Designing an antibody Fv against a Micromonosporaceae carrier domain

A methionine at the very start of the target chain marks this binding site, where the protein's two ends come together beside helices bearing both hydrophobic and charged side chains. The target is a carrier domain-containing protein from Micromonosporaceae, possibly a single domain of it.

Target sequence: MSDQVMALAVARVWREVLGMHHAGPHDGFFDLGGDSLVATKLVARLRKELGIQVSLLTIFENPTIAELVDELQVLDELESDAHA

Starting antibody Fv: VH: EVKLHQSGAELVNPGASVKISCKAPGYGFTIRVAEWVKQRPGHGLEWIGEILAGSGVSNYNEKFKDKATFTADTSSNTAYMQLSSLTSDDSAVYYCAKGDIRYWGQGTTVTVSS VL: DIELTQSPSSMYASLGERVTITCKASQDISTLLNWFQQKPGKSPKTLIYHASKLADGVPSRFSGSGSGQDYSLIISSLEFEDMGIYYCLQRKSSPRTFGGGTKLELK

Predicted starting complex, target first:
């Protein structure tokens, strides 16, 4: 999927699970009050809406919207190859 | 070869709307992201945009933002494109695609009467 | 928008000939380029994706190469069924854009 669709989808889910109207692309998930329970909700929503095998480790290693979008694009390309 | 199945040809009056469907064949092939492409003689291939079916998030080519509207129904594994306010410039073959434009539908010919 | 320039716009070639078609992007597209074949009255068929990966069911005489702005589709030995129009597509940036096509005809 394009970077634009990925970024819009991730940002929407991110803000919804954190209960926020706004989050910048470089704001930290855990700095904004996210915890492991909220991260589990984020993973579940991203898996359902994106169709990508996201893990908790993905969130911990990529704790901003910008970092997460970049990593999800890598995973998206790999999953397209595997499930085509 | 897996192909997407599109709805049949349309002959429509100017100012009308048309809705084209795009369905993946069989169980196990999911339309996760559907993309739409226009082809006219002399204009080549034009990317219209894309929809993420699981969320409804869409991204439109600026040229088509006031022409095309995307929807999807994950329960039926079907994506849709509605074209509105049809003119003769909208007469074309329209394709759906998936997998970053790796898999194509057979095309839907839309003819707008003059 | 990223512009793709295909060369040549049309060509004649003989059976068994090696054919090379090029696609030049107006900026770096990081190998995010697909190649398609289209025959009259048919939908496009994917040949190559990600610049060099052969799509399922495509004969091994087709290959792709390139990086940055410069990409090539190669048919190692032309066969009769290879006649048609060839297109490239970039998927690096929105809007996704196609090349103008290369018509391949039998000499």
């Amino acid at each position: 999927m394009s970077d634009q669709v990925m970024a819009l989808a991730v940002a929407r889910v991110w803000r919804e699970v954190l209960g926020m109207h706004h989050a910048g692309p470089h704001d930290g998930f855990f700095d904004l009050g996210g915890d492991s329970l909220v991260a589990t909700k984020l993973v579940a929503r991203l898996r359902k809406e994106l169709g990508i095998q996201v893990s908790l480790l993905t969130i911990f290693e990529n704790p901003t919207i910008a970092e997460l979008v970049d990593e999800l694009q890598v995973l998206d390309e790999l999953e397209s190859d595997a499930h085509a | 070869e897996v192909k997407l199945h599109q709805s049949g040809a349309e002959l429509v009056n100017p100012g009308a709307s048309v809705k084209i469907s795009c369905k993946a064949p069989g169980y196990g092939f999911t339309i996760r992201v559907a993309e739409w492409v226009k082809q006219r003689p002399g204009h080549g291939l034009e990317w219209i945009g894309e929809i993420l079916a699981g969320s409804g998030v869409s991204n439109y080519n600026e040229k088509f933002k006031d022409k095309a509207t995307f929807t999807a129904d994950t329960s039926s594994n079907t994506a849709y494109m509605q074209l509105s306010s049809l003119t003769s410039d909208d007469s074309a073959v329209y394709y759906c695609a998936k997998g970053d434009i790796r898999y194509w539908g057979q095309g839907t010919t839309v003819t707008v009467s003059s | 928008d990223i512009e793709l320039t295909q060369s040549p716009s049309s060509m004649y070639a003989s059976l068994g000939e090696r054919v090379t078609i090029t696609c030049k992007a107006s900026q770096d597209i990081s190998t995010l380029l697909n190649w398609f074949q289209q025959k009259p009255g048919k939908s496009p068929k994917t040949l190559i994706y990600h610049a060099s990966k052969l799509a399922d069911g495509v004969p091994s005489r087709f290959s792709g190469s390139g990086s940055g702005q410069d990409y090539s589709l190669i048919i190692s030995s032309l066969e009769f069924e290879d006649m048609g129009i060839y297109y490239c597509l970039q998927r690096k940036s929105s809007p996704r854009t196609f090349g103008g096509g290369t018509k391949l005809e039998l000499k």

Binder residues are marked VH or VL, and unmarked residues belong to the target. Numbering runs sequentially along each chain. All structures and binding effects here come from computation rather than measurement. Each round is compared with the baseline, the best design up to that point.

Round 1. If we mutate VL arginine 96 to methionine, should we expect the binder to improve?

Prediction: No, expect a steep decline. VL Arg96 only grazes Met1 and Ser2, yet the variant cannot be placed reliably on the target. Such faint contacts do not explain the loss, so the arginine may support the binder's own structure.

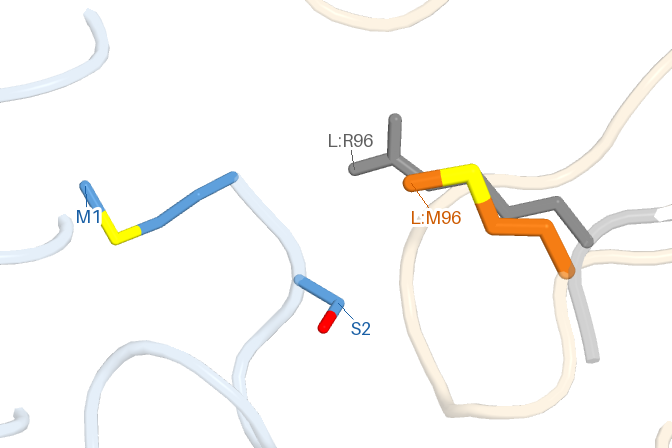
VL arginine 96 to methionine near Met1 and Ser2, with the old side chain gray, the new one orange and target residues blue. Here and below, any dashes link polar atoms that lie close in one sampled model; the text counts only contacts that most of the models share.

Round 2. Does changing VL tyrosine 49 to phenylalanine enhance binding?

Prediction: No, binding is essentially unaltered. Either ring at this framework position just brushes Asp81, suggesting that the hydroxyl adds little here. VH Glu50 loses its packing against Ser2 at no evident cost. The baseline keeps tyrosine.

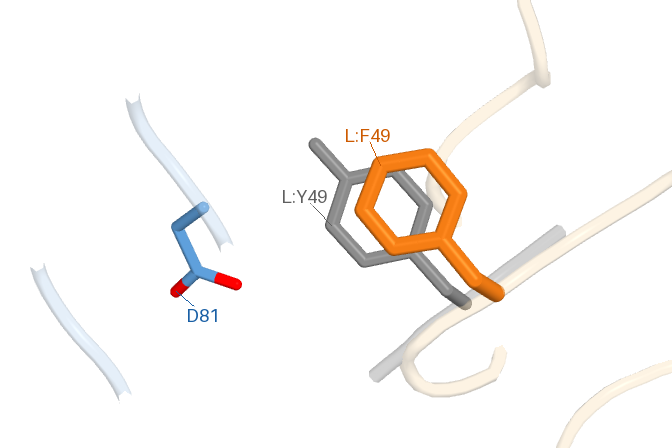
VL tyrosine 49 to phenylalanine beside Asp81.

Round 3. Does VH phenylalanine 29 to tryptophan help or hurt?

Prediction: It helps. Both residues rest against Ala84, the target's last residue. The larger indole may cover that small side chain more fully, though it finds no new partner. VH Trp29 joins the baseline.

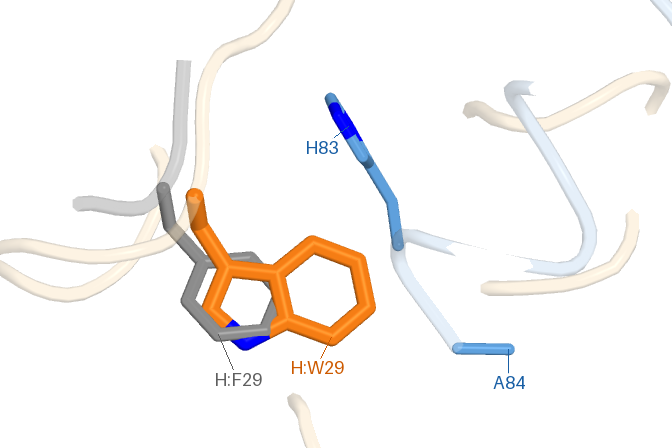
VH phenylalanine 29 to tryptophan near His83 and Ala84.

Round 4. Should we expect improvement from VH serine 58 to valine together with VH aspartate 100 to asparagine?

Prediction: Yes, improvement is expected. In CDR-H3, VH Asp100 hydrogen-bonds to the Met1 backbone but holds a negative charge near Asp76 and Glu77. Neutral asparagine keeps that bond and adds one to Asp76. VH residue 58 only skims Val5 before and after, so relief of repulsion is a plausible explanation, though neither mutation is tested alone. Both carry forward.

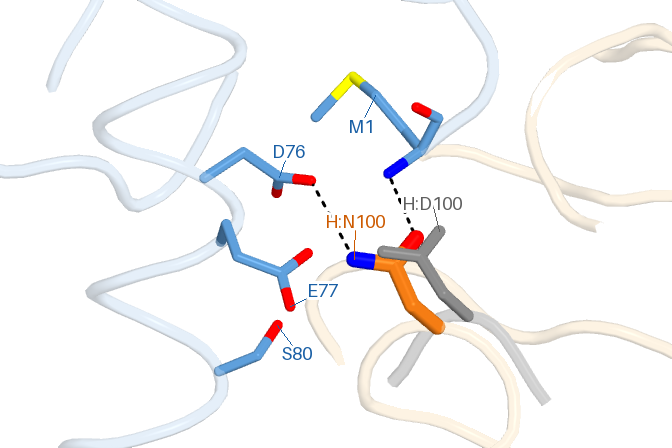
VH aspartate 100 to asparagine among Met1, Asp76, Glu77 and Ser80.

Round 5. Does combining VH tyrosine 103 to isoleucine, VL leucine 32 to lysine and VL arginine 91 to histidine enhance binding?

Prediction: Yes, it enhances binding. The salt bridge to Glu77 passes from VL Arg91 to VL Lys32, where leucine had no lasting contact, and VH residue 103 lets go of Ala84. Meanwhile VH Arg32 gains hydrogen bonds to Ser80 and the Asp76 backbone, and lies against Glu79. These gains may outweigh the loss of VH Asn100's hydrogen bonds and VH Arg102's salt bridge to Asp81. All three mutations enter the baseline, with their separate effects unknown.

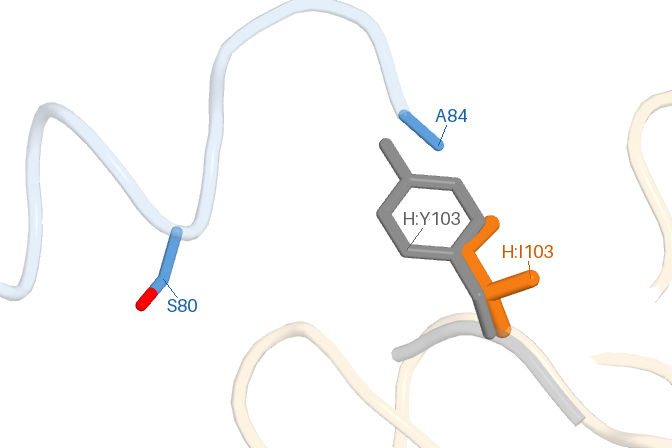
VH tyrosine 103 to isoleucine near Ser80 and Ala84.

Round 6. Do VH valine 57 to aspartate, VH arginine 102 to threonine and VL leucine 33 to methionine together help or hurt?

Prediction: They hurt badly. VH Asp57 forms a salt bridge with Arg12 but abandons the hydrophobic patch of Val5, Leu8 and Ala9. VH Thr102 loses the arginine's hold on Ser80, Asp81 and Ala82, while VL residue 33 has no stable target contact either way. Either loss could contribute, and the set is dropped.

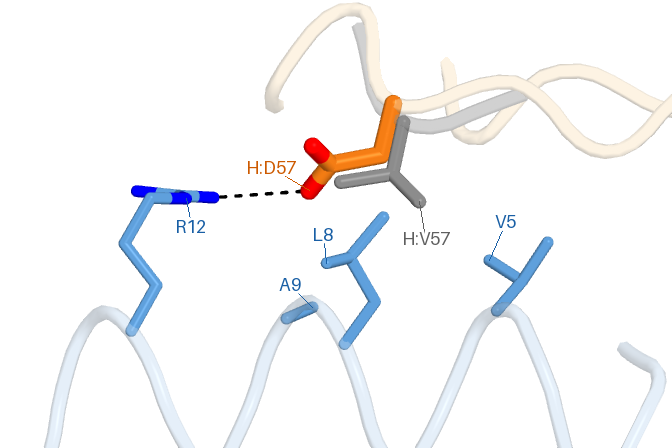
VH valine 57 to aspartate beside Val5, Leu8, Ala9 and Arg12.

Round 7. If we introduce VH arginine 32 to tyrosine, VH asparagine 59 to threonine and VH arginine 102 to histidine, should the binder improve?

Prediction: No, expect a large decline. In the baseline, VH Arg32 reaches from Leu50 to Ser80 and pairs with Asp76, VH Asn59 hydrogen-bonds to Ser2, and VH Arg102 holds the backbone of the target's tail. The variant has no dependable bound arrangement and is set aside. Removing long, positive side chains from an acidic surface is a possible cause.

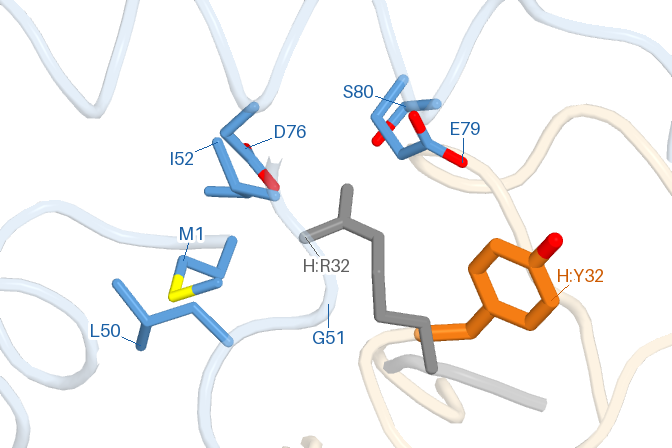
VH arginine 32 to tyrosine, overlaid on the baseline's pose, near Leu50, Asp76, Glu79 and Ser80.

Round 8. Does the VH glutamate 50 to asparagine variant enhance binding?

Prediction: No, it greatly reduces binding. VH Glu50 hydrogen-bonds to both the backbone and side chain of Ser2 and leans on Val5. With asparagine, the binder's placement becomes uncertain. The shorter, neutral amide probably cannot reproduce the carboxylate's grip, and glutamate stays.

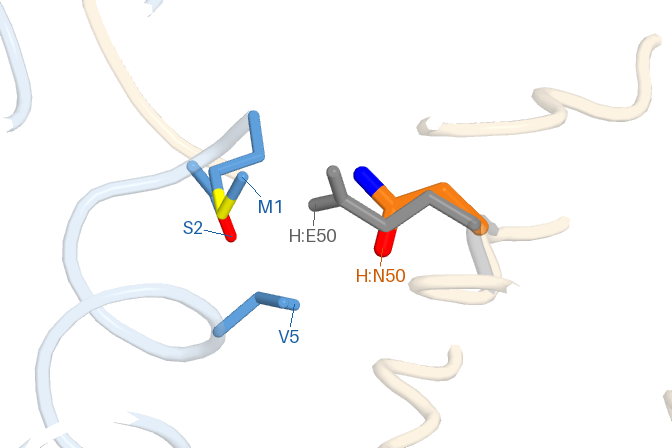
VH glutamate 50 to asparagine, overlaid on the baseline's pose, near Met1, Ser2 and Val5.

Round 9. Does VH glycine 54 to leucine help or hurt?

Prediction: It hurts. VH Gly54 in CDR-H2 hardly meets Lys48 and Glu49, whereas leucine presses against Glu49. The added contact may be unfavorable because it sets a greasy group against a charge that prefers water. Glycine remains.

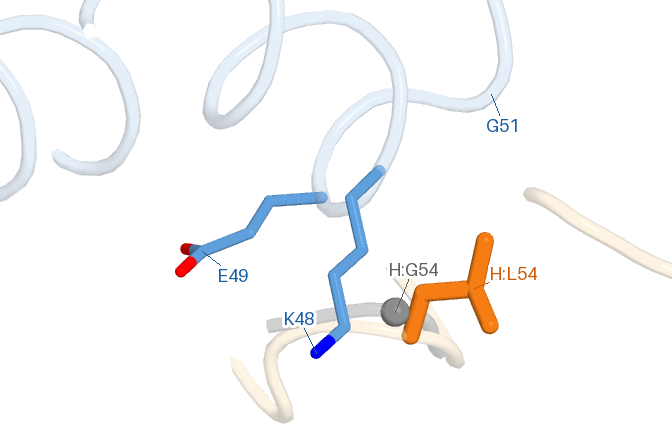
VH glycine 54 to leucine near Lys48, Glu49 and Gly51.

Round 10. Should we expect VH valine 57 to phenylalanine to improve the binder?

Prediction: No, expect a sharp decline. The ring keeps Leu8 and Ala9 but trades Val5 for Arg12. The backbone hydrogen bond between VH Ser55 and Arg12 disappears, as does VL Lys32's salt bridge to Glu77. Phenylalanine seems too bulky for this patch despite being hydrophobic, and valine is retained.

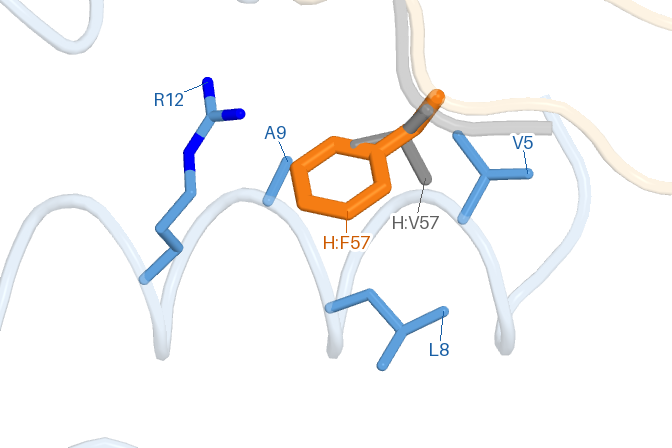
VH valine 57 to phenylalanine beside Val5, Leu8, Ala9 and Arg12.

Round 11. Does mutating VH glycine 54 to isoleucine enhance binding?

Prediction: No, it strongly reduces binding. Isoleucine sits against both Lys48 and Glu49, which glycine only brushes. As with leucine, a hydrophobic group meets charged neighbors, and the loop may also need glycine's backbone freedom. The baseline is unchanged.

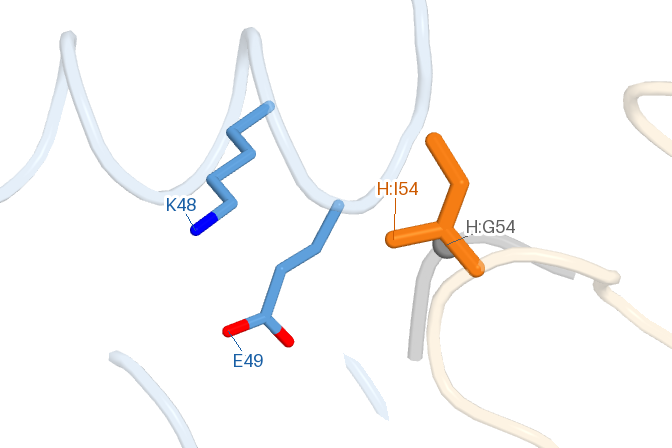
VH glycine 54 to isoleucine near Lys48 and Glu49.

Round 12. Does VH isoleucine 103 to leucine help or hurt?

Prediction: Neither. These similar side chains both lack a persistent target contact, so the swap appears to matter little. Isoleucine stays in the baseline.

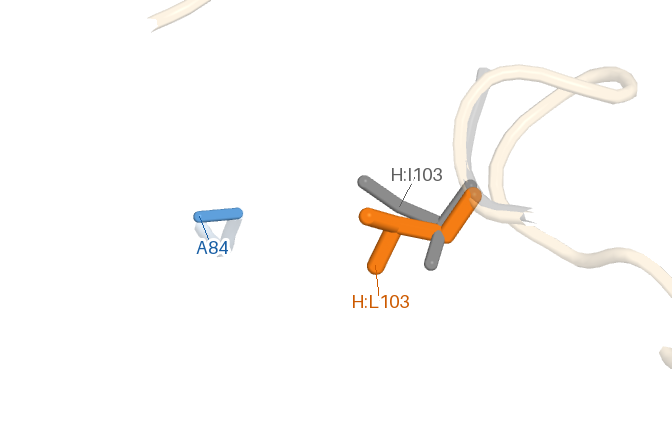
VH isoleucine 103 to leucine, shown with Ala84.

Round 13. If we pair VH serine 55 to asparagine with VL serine 94 to threonine, should we expect improvement?

Prediction: No, expect a large decline. VH Asn55 preserves the contacts with Arg12 and Glu49, and VL Thr94 merely grazes Gln4 as well as Ser2, so the local contacts explain little. Farther away, VH Arg32 loses the contacts it gained in round 5, which may reflect a shift in how the binder sits. Neither mutation is kept.

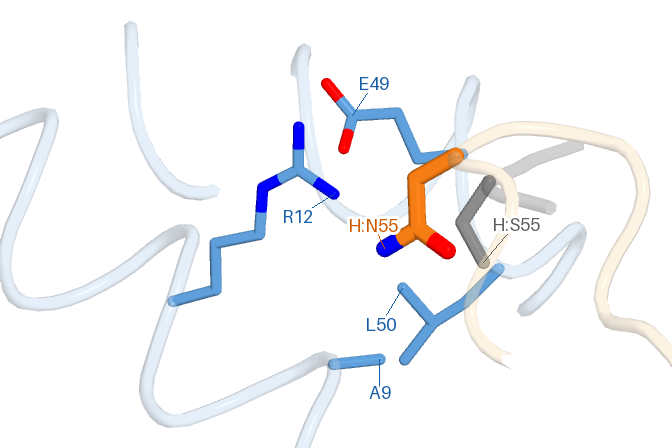
VH serine 55 to asparagine among Ala9, Arg12, Glu49 and Leu50.

Round 14. Does VH arginine 102 to serine with VL tyrosine 49 to glycine enhance binding?

Prediction: No, it greatly reduces binding. In the current baseline both residues lie against Asp81, and VH Arg102 hydrogen-bonds to the backbones of Ser80 and Ala82. The small replacements lose all of this, and VH Arg32 again gives up its added contacts. The target's tail probably loses support, though the blame cannot be divided. Both mutations are discarded.

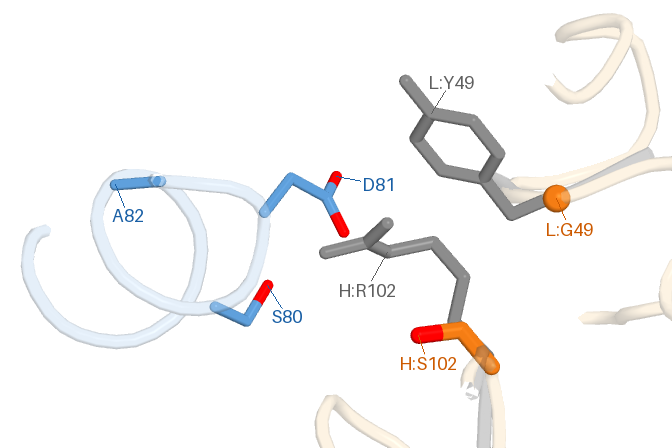
VH arginine 102 to serine and VL tyrosine 49 to glycine near Ser80, Asp81 and Ala82.

Round 15. Do VH arginine 32 to glycine, VH valine 57 to isoleucine and VH lysine 98 to arginine together help or hurt?

Prediction: They hurt severely. VH Arg32's network, including the Asp76 salt bridge, shrinks to a faint touch on Leu50. VH Ile57 still covers Val5, Leu8 and Ala9, and VH residue 98 loses only a slight contact with Ala84. Losing VH Arg32 is the likeliest cause, but it is not tested alone. The baseline stands.

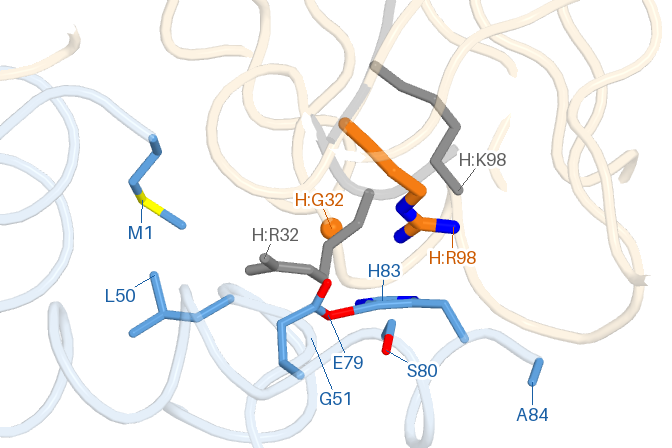
VH arginine 32 to glycine and VH lysine 98 to arginine, shown with Leu50, Gly51, Glu79, Ser80 and Ala84.

Round 16. Should the binder improve with VH serine 55 to glutamine, VH asparagine 59 to methionine and VH glycine 99 to glutamine?

Prediction: No, expect a steep decline. VH Gln55 adds contact with Ala9 and a hydrogen bond to Glu49, VH Met59 exchanges the Ser2 hydrogen bond for packing against Gln4, and VH residue 99 remains at the fringe near Ser80. New VL salt bridges appear, but VH Arg32 loses its round 5 contacts. The new interactions apparently fail to repay the lost ones, and none of the mutations is kept.

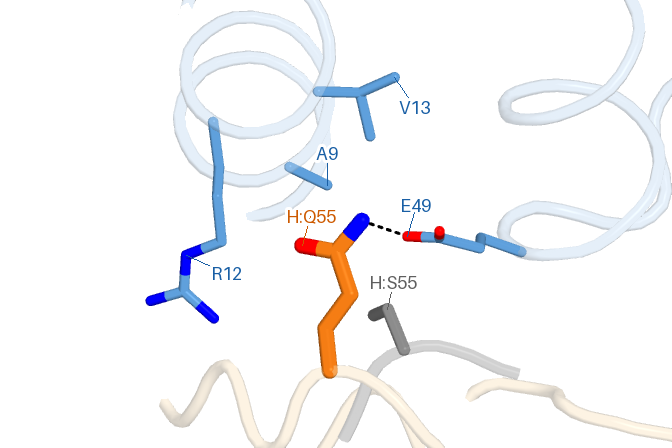
VH serine 55 to glutamine among Ala9, Arg12, Val13 and Glu49.

The best design is the one from round 5, predicted to bind far better than the start. It carries VH Trp29, VH Val58, VH Asn100, VH Ile103, VL Lys32 and VL His91.

Final sequence: VH: EVKLHQSGAELVNPGASVKISCKAPGYGWTIRVAEWVKQRPGHGLEWIGEILAGSGVVNYNEKFKDKATFTADTSSNTAYMQLSSLTSDDSAVYYCAKGNIRIWGQGTTVTVSS VL: DIELTQSPSSMYASLGERVTITCKASQDISTKLNWFQQKPGKSPKTLIYHASKLADGVPSRFSGSGSGQDYSLIISSLEFEDMGIYYCLQHKSSPRTFGGGTKLELK

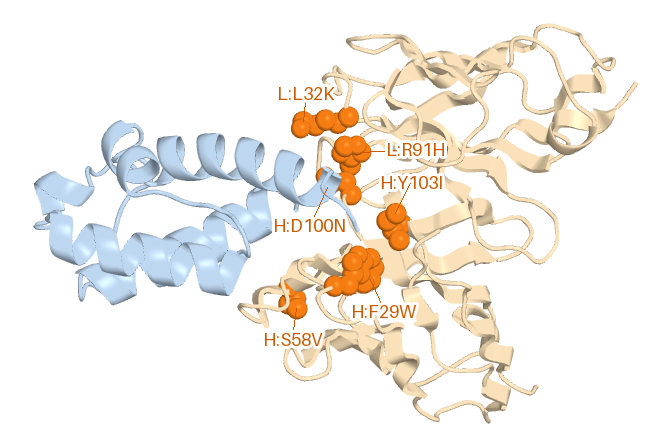
The whole final complex, with the target pale blue, the binder pale orange and side chains that differ from the start as orange spheres.

At the target's acidic C-terminal end, the predictions favor positive and hydrogen-bonding side chains: VH Arg32 at Asp76, VL Lys32 at Glu77, VL His50 at Glu77 and Asp81, and VH Arg102 along the tail's backbone. Aromatic rings complete this side, with VH Trp29 on Ala84 and VL Tyr49 on Asp81. At the N-terminal end, they favor VH Glu50 and VH Asn59 bonding to Ser2, hydrophobic VH Val33 and VH Leu52 around Met1, and compact VH Val57 on Val5, Leu8 and Ala9.

The predictions argue against bulky hydrophobic replacements for VH Gly54, a large ring in place of VH Val57 and a short, neutral substitute for VH Glu50. Less directly, the combined mutations suggest avoiding negative charge at VH positions 57 and 100, enlargement of VH Ser55, and changes that remove or unseat VH Arg32 or VH Arg102.